# Reading an antibody interface on Apoptosis inhibitor 5

A helical lysine is the landmark of this site on Apoptosis inhibitor 5, and the starting antibody Fv meets it with aromatic rings from its heavy chain. Around it lie tyrosines, further basic side chains and a few acidic ones. Every structure and binding effect described here is a computed estimate, presumably a reasonable one, and none is a measurement.

Target sequence: MPTVEELYRNYGILADATEQVGQHKDAYQVILDGVKGGTKEKRLAAQFIPKFFKHFPELADSAINAQLDLCEDEDVSVSL

Starting Fv: VH: QVQLQQSGAELVKPGASVKLSCKASGYSITNQFFYWVKQRPGQGLEWIGEIYAGYETTNFNEKFKSKATLTVDKSSSTAYMQLSSLTSEDSAVYYCTRGPPMAYWGQGTLVTVSA VL: DIQMTQSPASLSVSVGETVTITCRASENIDDELAWYQQKQGKSPQLLVYAADLLGDGVPSRFSGSGSGTQYSLKINSLQSEDFGSYYCQHLGWTSSTFGGGTKLEIK

Here is the predicted structure of the unmutated complex.
């Protein structure tokens, strides 16, 4: 499971990508895996997942399922 | 590598508007947050608001909602803040930054509002 | 609105001492807290983000700690270049608030 530091690092990879953000599928997968973490990791994942969604059509189902799981989490869902 | 170059000092009259710019040098990048921060002489930092360039969505400190307008030109990698209906309370240095985290800061733009 | 109460407002210390600055949030902020240093006449510089993660290039004598509503910045073995102002910040996803600042002065 990714740490808060790993979530920020992989977000940075995607945000700083100059071309072909979709080539960084491993970084987006780390962000998706944040939904399996503690409260802090879930909050970051909820914020990071939508920012790059358009760039990863092959992970779209995984991203949608991750966001749905976060919406159902009563301890985390207060911030959408 | 990433640098934020802000526009030059402004001397303006009360009631006028001013538009400040913040150019990110390097690549044309559209997936960034830009933040604006106010600092009056000898005072602390105040968060004005943010714009996410990807969707051009904004969030503001309530204090600045009717004062500041944030825009971005993605083709030039430049963020803008317009301040309207200027008063002496608006005299300050204004910083742009990029994040999260807010690790990259412009050099600041001094705005002086003087009759 | 989240309020950030930073203390002390000023501190007079000598090189080599250890300094702790504190910041209290009005509600739980889930470690969404950053620390900045600002030297006179310069832009702020990030020291710590996410409560305890050092920014790139920040010396290891700086450390952040805390959780919930209580957070601290510690400077071990203060150096002459560490004098200046320090600010905490809650950086949330729709809003942000800075603390009032701490001026760190040479004794």
């Amino acid at each position: 499971m990714p740490t808060v530091e790993e979530l920020y690092r992989n977000y940075g990879i995607l945000a700083d990508a100059t071309e072909q953000v979709g080539q960084h599928k491993d970084a987006y997968q780390v962000i998706l895996d944040g939904v399996k973490g503690g409260t802090k990791e879930k909050r970051l994942a909820a914020q990071f997942i939508p920012k790059f969604f358009k760039h990863f059509p092959e992970l779209a189902d995984s991203a949608i399922n991750a966001q749905l799981d976060l919406c159902e989490d009563e301890d985390v869902s207060v911030s959408l | 590598q990433v640098q934020l170059q802000q526009s030059g000092a402004e001397l303006v009259k009360p009631g006028a508007s001013v538009k400040l710019s913040c150019k990110a040098s390097g690549y044309s990048i559209t997936n960034q947050f830009f933040y604006w921060v106010k600092q009056r002489p000898g005072q602390g930092l105040e968060w004005i608001g943010e714009i996410y360039a990807g969707y051009e969505t904004t969030n503001f400190n309530e204090k600045f909602k009717s004062k500041a307008t944030l825009t971005v030109d993605k083709s030039s990698s430049t963020a803008y803040m317009q301040l309207s209906s200027l008063t002496s309370e608006d005299s300050a240095v204004y910083y742009c930054t990029r994040g999260p985290p807010m690790a990259y800061w412009g050099q600041g733009t001094l705005v002086t509002v003087s009759a | 609105d989240i309020q950030m109460t930073q203390s002390p407002a000023s501190l007079s210390v000598s090189v080599g001492e250890t300094v702790t600055i504190t910041c209290r949030a009005s509600e739980n902020i889930d470690d969404e807290l950053a620390w900045y240093q600002q030297k006179q006449g310069k832009s702020p510089q990030l020291l710590v983000y996410a409560a305890d993660l050092l920014g790139d290039g920040v010396p290891s004598r700086f450390s952040g700690s805390g959780s919930g509503t209580q957070y601290s910045l510690k400077i071990n073995s203060l150096q002459s270049e560490d004098f200046g102002s320090y600010y905490c910040q809650h950086l949330g996803w729709t809003s942000s608030t800075f603390g009032g600042g701490t001026k760190l002065e040479i004794k």

Numbering runs sequentially along each chain. Binder residues carry the prefix VH or VL, and residues without a prefix belong to the target. Each variant is built on the template, meaning the best design so far, and is compared with it.

## The basic patch and its surroundings

We begin with VH I29V/VL D31S. VH I29 only grazes A17, while VL D31 lies against K40 and forms a salt bridge with it. The variant is probably a worse binder. The serine still touches K40 but cannot pair with its charge, the valine makes no steady contact, and VH N31 picks up A15. The missing salt bridge is a plausible cause, although the valine may contribute. The starting design remains the template.

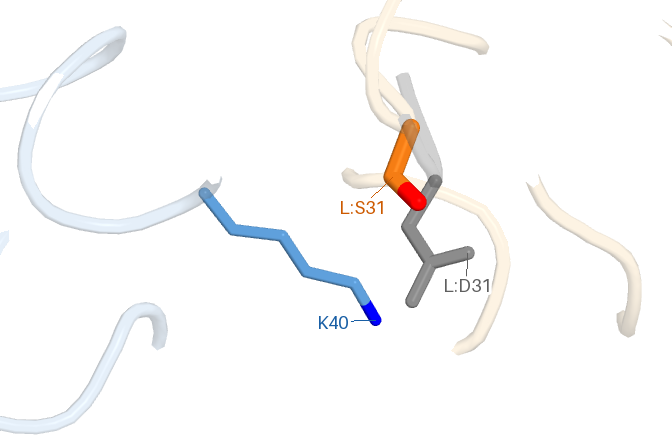
VL D31S is shown beside K40, with the old side chain in gray, the new one in orange and the target in blue. Here and below, any dashes link polar atoms that lie close in one sampled model; the discussion ignores those that don't recur across predictions.

Next comes VH R98W/VL L53W. VH R98 forms a salt bridge with D16, and VL L53 rests on V4 and E5. As a result of these swaps, predicted affinity falls sharply. The variant cannot be placed on the target with confidence, so there are no new contacts to read. Losing a charge pair could be responsible, as could accommodating either bulky ring.

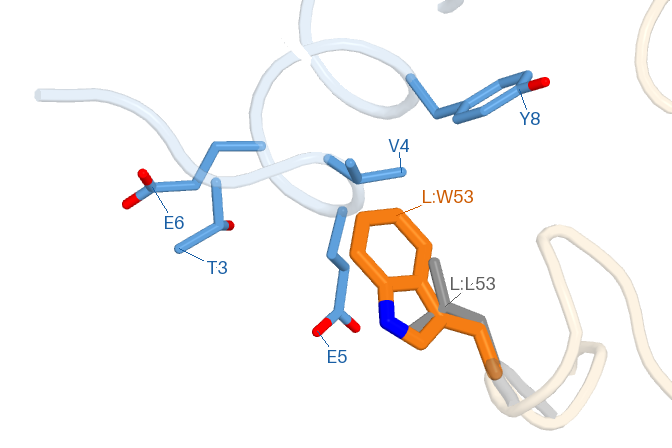
VL L53W is overlaid on the template's pose, near V4, E5 and Y8.

In VL D31E/VL A50I, the aspartate paired with K40 grows by one carbon, and an alanine that brushes V4 and Y8 becomes branched. Next to the template, this variant is predicted to bind far worse. Again no reliable pose emerges. Glutamate preserves the charge, so altered reach or crowding by the isoleucine is the likelier problem.

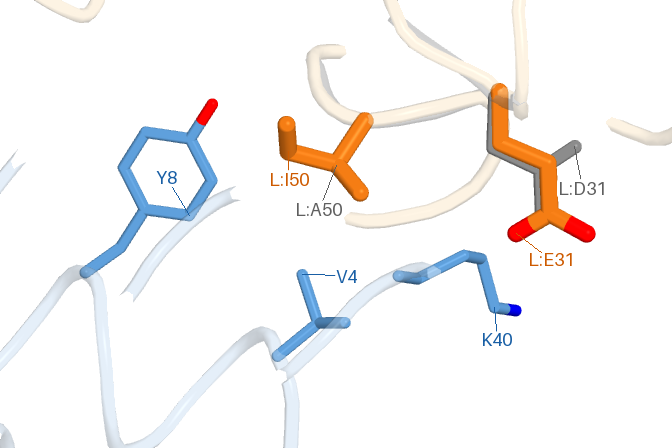
VL A50I and VL D31E are overlaid on the template's pose, with V4, Y8 and K40.

VL W93N replaces a CDR-L3 tryptophan that leans on Q47. The variant's modelled grip is looser than before. The asparagine still touches Q47, VH N31 gains A15, and VH Y55 adds hydrogen bonds to the backbone of F53 and K54. In this template, those gains apparently do not make up for the smaller packing surface.

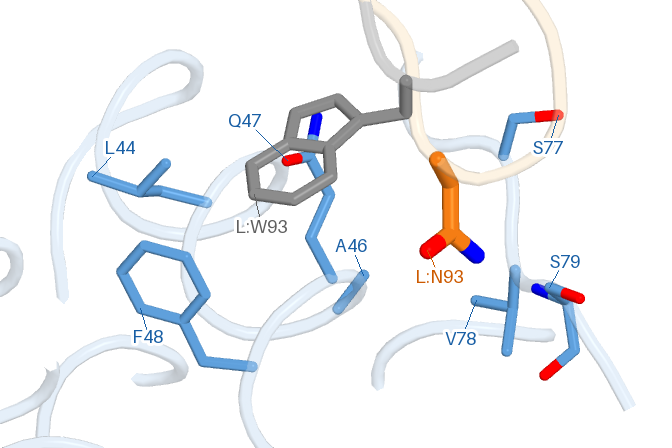
VL W93N is shown with Q47 and its neighbors, including A46 and S79.

## The VH loops around Y11, K51 and F52

VH N31W/VL L53I changes an asparagine that sits against F52 and the leucine over V4 and E5. Predicted affinity for the target worsens. Yet the tryptophan spreads across A15, V21, F52 and H55, the isoleucine keeps V4 and E5, and VH S28 reaches T18. The contacts do not explain the loss, and a broader footprint is evidently no guarantee of a better design.

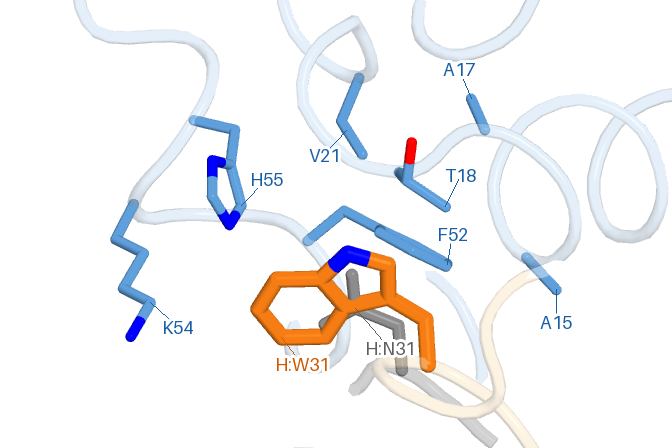
VH N31W is shown among A15, V21, F52 and H55.

VH P100L alters the CDR-H3 proline lying on Y8 and Y11. This is probably a weaker binder. Leucine touches the same tyrosines, but other loops rearrange. VH Y52 gives up its packing and backbone hydrogen bond at K51, turning to F52 and H55, while VH N31 moves from F52 to V21. The branched side chain may therefore do its harm at a distance, by unsettling the hold on K51.

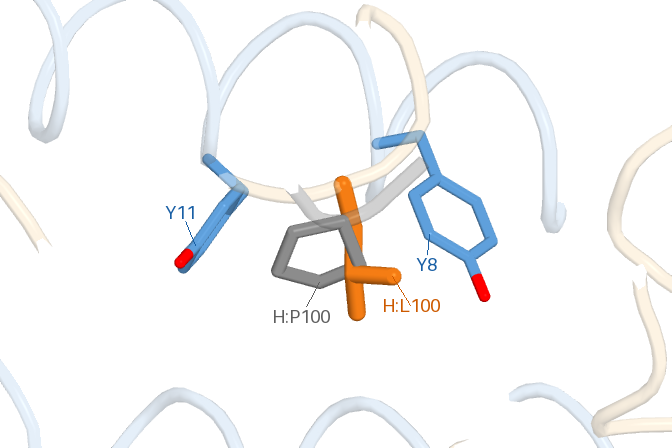
VH P100L is shown against Y8 and Y11.

Now consider VH N31M/VH Y52S. In the template, VH N31 contacts F52, and VH Y52 both packs against K51 and hydrogen-bonds to its backbone. With these swaps, computed affinity drops steeply, and the pose becomes uncertain. Serine cannot cover a lysine's hydrocarbon stem as a ring does, which is a reasonable explanation, though the methionine cannot be cleared. The template is still the starting design.

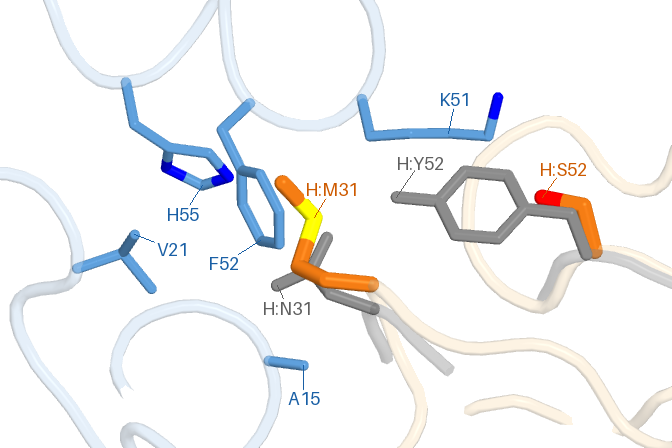
VH N31M and VH Y52S are overlaid on the template's pose, near K51, F52 and H55.

## Across the site, from R43 to Y8 and K51

VL D30W replaces an aspartate that lies against R43 and forms a salt bridge with it. Compared with the template, the variant is predicted to bind far better. The tryptophan covers T39, R43 and D75. An indole can lie along an arginine and interact favorably with its positive charge, and this broad packing seems to outweigh an exposed ion pair. Because the swap is made alone, the credit is its own. This variant becomes the template.

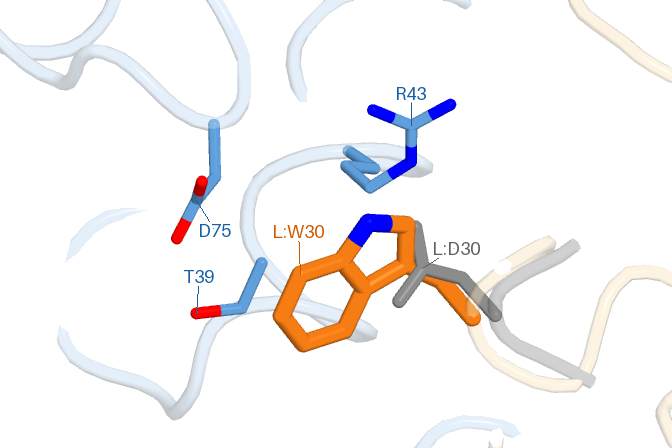
VL D30W is shown with T39, R43 and D75.

VL L53R changes the leucine that, in the new template, rests on E5. The variant's predicted hold is much looser than before, even though the arginine forms a salt bridge with E5. The contacts offer no clear cause. Perhaps a solvent-exposed charge pair repays too little of the cost of ordering a long side chain and giving up leucine's fit. The leucine stays.

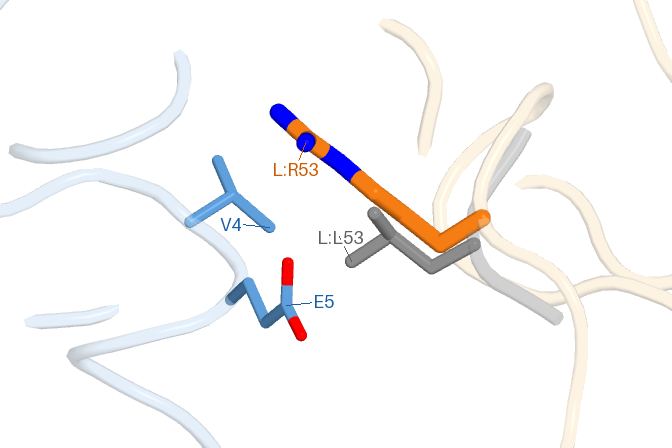
VL L53R is shown next to V4 and E5.

VH F33W enlarges a ring that presses on K51. Modelled affinity declines. The tryptophan keeps K51, and the backbone of VH G99 gains a hydrogen bond to Y11. However, VH Q32 loses its hydrogen bond to D16, and VH Y55 loses both its K51 packing and its bond to the P50 backbone. The larger ring seems to displace its neighbors.

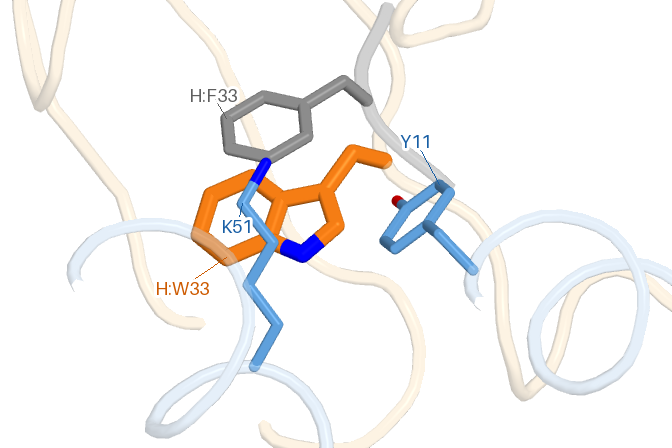
VH F33W is shown with Y11 and K51.

VL A50L revisits the alanine that barely reaches V4 and Y8. The variant is probably a far worse binder. Leucine now contacts Y8 and L44, and VL W93 gains R43, so the contacts alone would suggest progress. Taken with the earlier isoleucine variant, the result suggests that a larger side chain here wedges the surfaces out of their preferred fit.

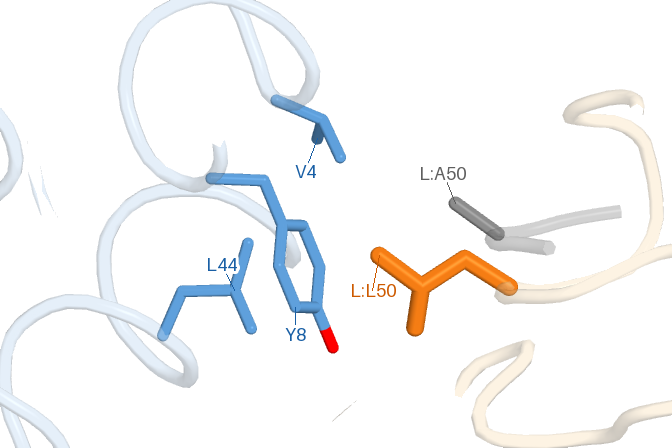
VL A50L is shown with V4, Y8 and L44.

VH Y55R/VL L53V changes the leucine on E5 and a tyrosine that hydrogen-bonds to the P50 backbone while lying across K51 and K54. As a result, expected affinity decreases greatly. The valine retains E5, but the arginine only skims P50 and K51. Removing the ring and bringing positive charge near the lysines probably both hurt, although the valine's share is unknown. The template still carries only VL D30W.

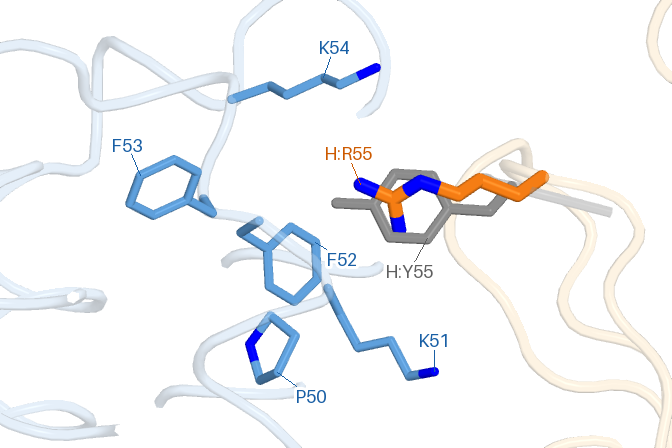
VH Y55R is shown beside P50, K51 and K54.

## Around Y11, Q47 and the flanking helices

VH F33D/VH P101A replaces the phenylalanine on K51 and a proline on Y8. Next to the template, this variant is predicted to bind better. The aspartate hydrogen-bonds to Y11 and forms a salt bridge with K51, while the alanine hardly touches Y8. The VH G54 backbone gains a hydrogen bond to K54, although VH K74 also comes near that like charge. New polar contacts, relief of crowding or a more flexible CDR-H3 could each help. Both swaps enter the template.

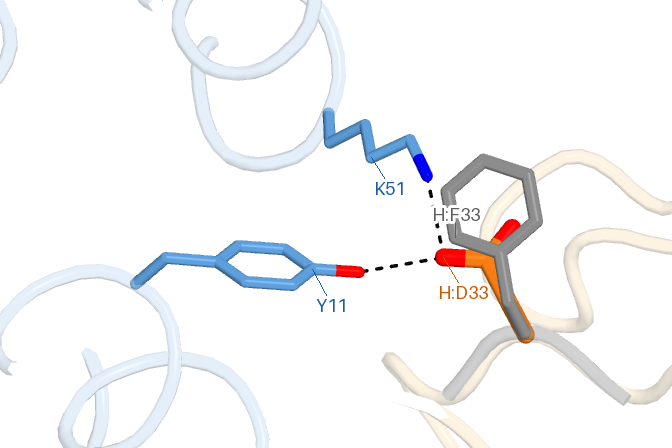
VH F33D is shown with Y11 and K51.

VH P100K changes the proline that now rests on Y11. The variant's computed grip is about as tight as before. The lysine runs along Y8, Y11 and F48 and hydrogen-bonds to Q47. These additions may just offset the cost of immobilizing a flexible side chain. Since lysine is tolerated, the earlier leucine result is unlikely to reflect a strict need for proline. The template is unchanged.

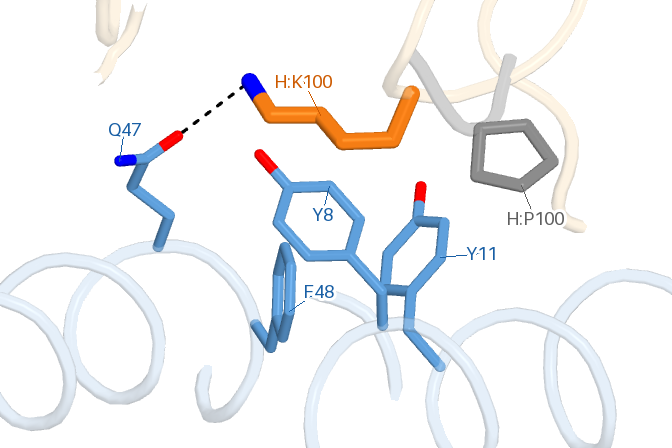
VH P100K is shown with Y8, Y11, Q47 and F48.

VH Y52F/VL W93N removes the hydroxyl from the tyrosine that packs on K51 and bonds to its backbone, and replaces a tryptophan now touching A46, Q47, S79 and L80. Predicted affinity improves. Phenylalanine keeps the K51 packing without the hydrogen bond, while asparagine touches Q47 and bonds to the S79 backbone. Recall that VL W93N alone fares worse in the starting design, where it lacks this bond. Either the changed surroundings now suit it or VH Y52F supplies the gain. Both swaps are carried forward.

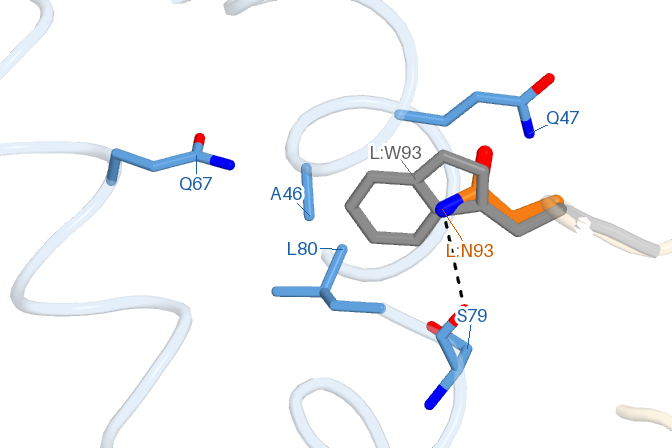
VL W93N is shown with A46, Q47, S79 and L80.

VL W30I shrinks the side chain that now spans T39, K40, R43 and D75. This is probably a poorer binder. Isoleucine reaches only T39 and R43, and VL N93 loses its bond to S79. The position seems to reward a broad, flat ring more than hydrophobicity alone, so the tryptophan stays.

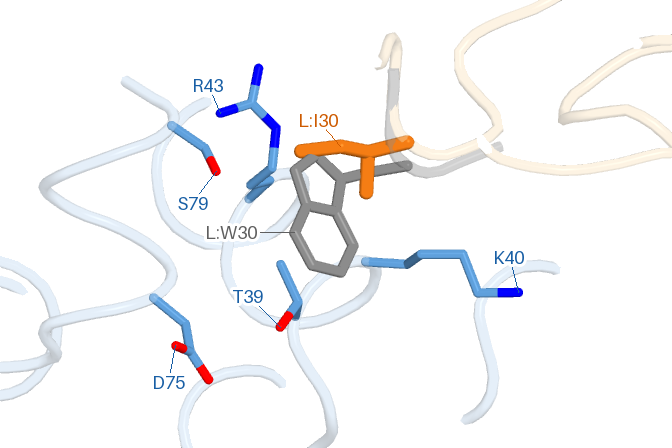
VL W30I is shown with T39, K40, R43, D75 and S79.

VH F52L/VL Y49R replaces the ring on K51 and a framework tyrosine on Y8. With these swaps, predicted affinity decreases heavily. The arginine still touches Y8, but the leucine has no lasting contact. VH N31 loses F52, and the hydrogen bonds from VH Q32 to D16 and from VH D33 to Y11 disappear, while VH P100 gains Y8 and VL L53 gains V4. Like the earlier serine variant, this points to a need for a ring at VH 52, though neither isolates that position.

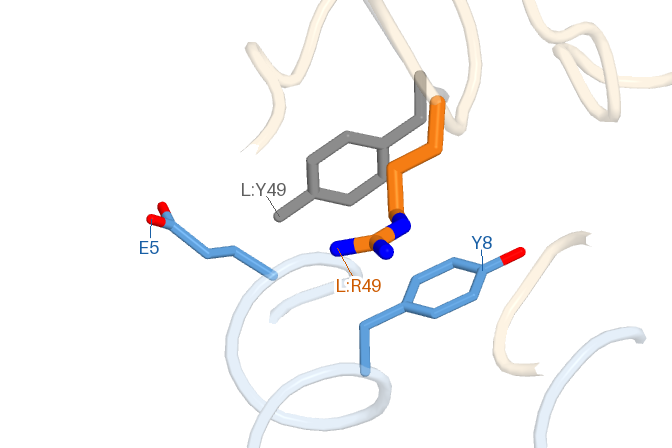
VL Y49R is shown near E5 and Y8.

VH D33L/VL T94I changes the aspartate bonded to Y11 and K51, along with a threonine that brushes S79. Beside the template, the variant is predicted to bind about equally well. The leucine only grazes Y11 and K51, and the isoleucine only grazes S79 and L80. Unless the isoleucine compensates, the aspartate's polar bonds matter less than they appear to, and avoiding a bulky ring at VH 33 may count for more. The template stands.

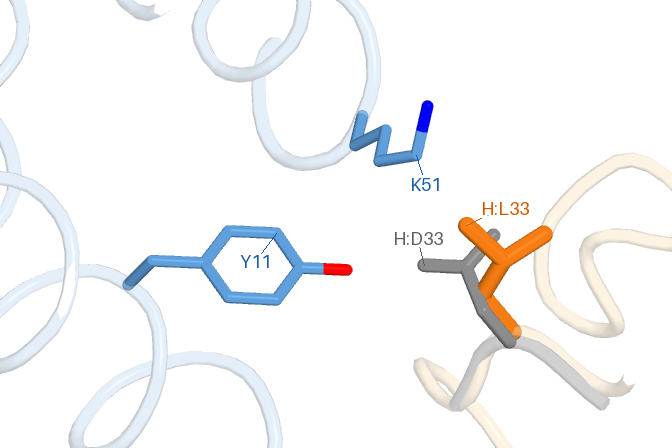
VH D33L is shown with Y11 and K51.

## What the target wants

The best design combines VH F33D/VH Y52F/VH P101A with VL D30W/VL W93N. It has a confidently modelled interface and is predicted to bind far better than the starting Fv.

Final Fv: VH: QVQLQQSGAELVKPGASVKLSCKASGYSITNQDFYWVKQRPGQGLEWIGEIFAGYETTNFNEKFKSKATLTVDKSSSTAYMQLSSLTSEDSAVYYCTRGPAMAYWGQGTLVTVSA VL: DIQMTQSPASLSVSVGETVTITCRASENIWDELAWYQQKQGKSPQLLVYAADLLGDGVPSRFSGSGSGTQYSLKINSLQSEDFGSYYCQHLGNTSSTFGGGTKLEIK

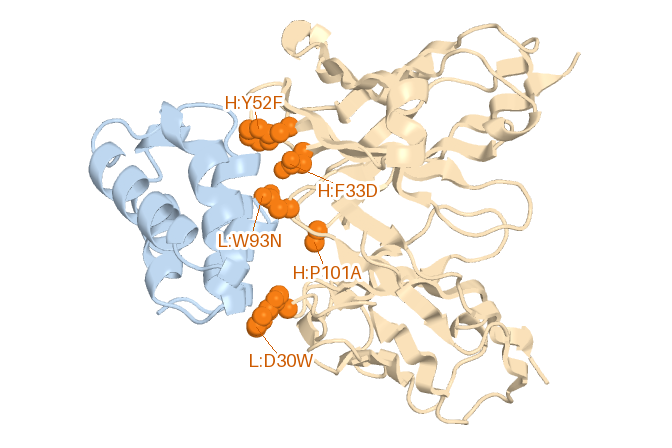
The final complex is shown with the target in pale blue, the binder in pale orange and the side chains that differ from the start as orange spheres.

The predictions most clearly favor tryptophan at VL 30, spread over T39, K40, R43 and D75. Beside it, the best design retains VL D31 and VL E32 as acidic partners for K40 and R43. Around K51, the predictions favor rings at VH 52 and VH 55, with the hydroxyl at VH 52 dispensable, and a smaller side chain such as aspartate at VH 33.

VH R98 against D16 and VL Y49 against Y8 look worth keeping, though each is changed only alongside another swap. VH 100 accepts proline or lysine over Y11. Asparagine at VL 93 suits the later template, where it reaches the S79 backbone.

The predictions disfavor added bulk at VL 50, tryptophan at VH 33, leucine at VH 100 and, less certainly, positive charge at VH 55. No variant that replaces VL L53 matches its template. On this target, an extra contact or salt bridge is not enough reason to keep a swap, so judge each one by how the whole interface is predicted to respond.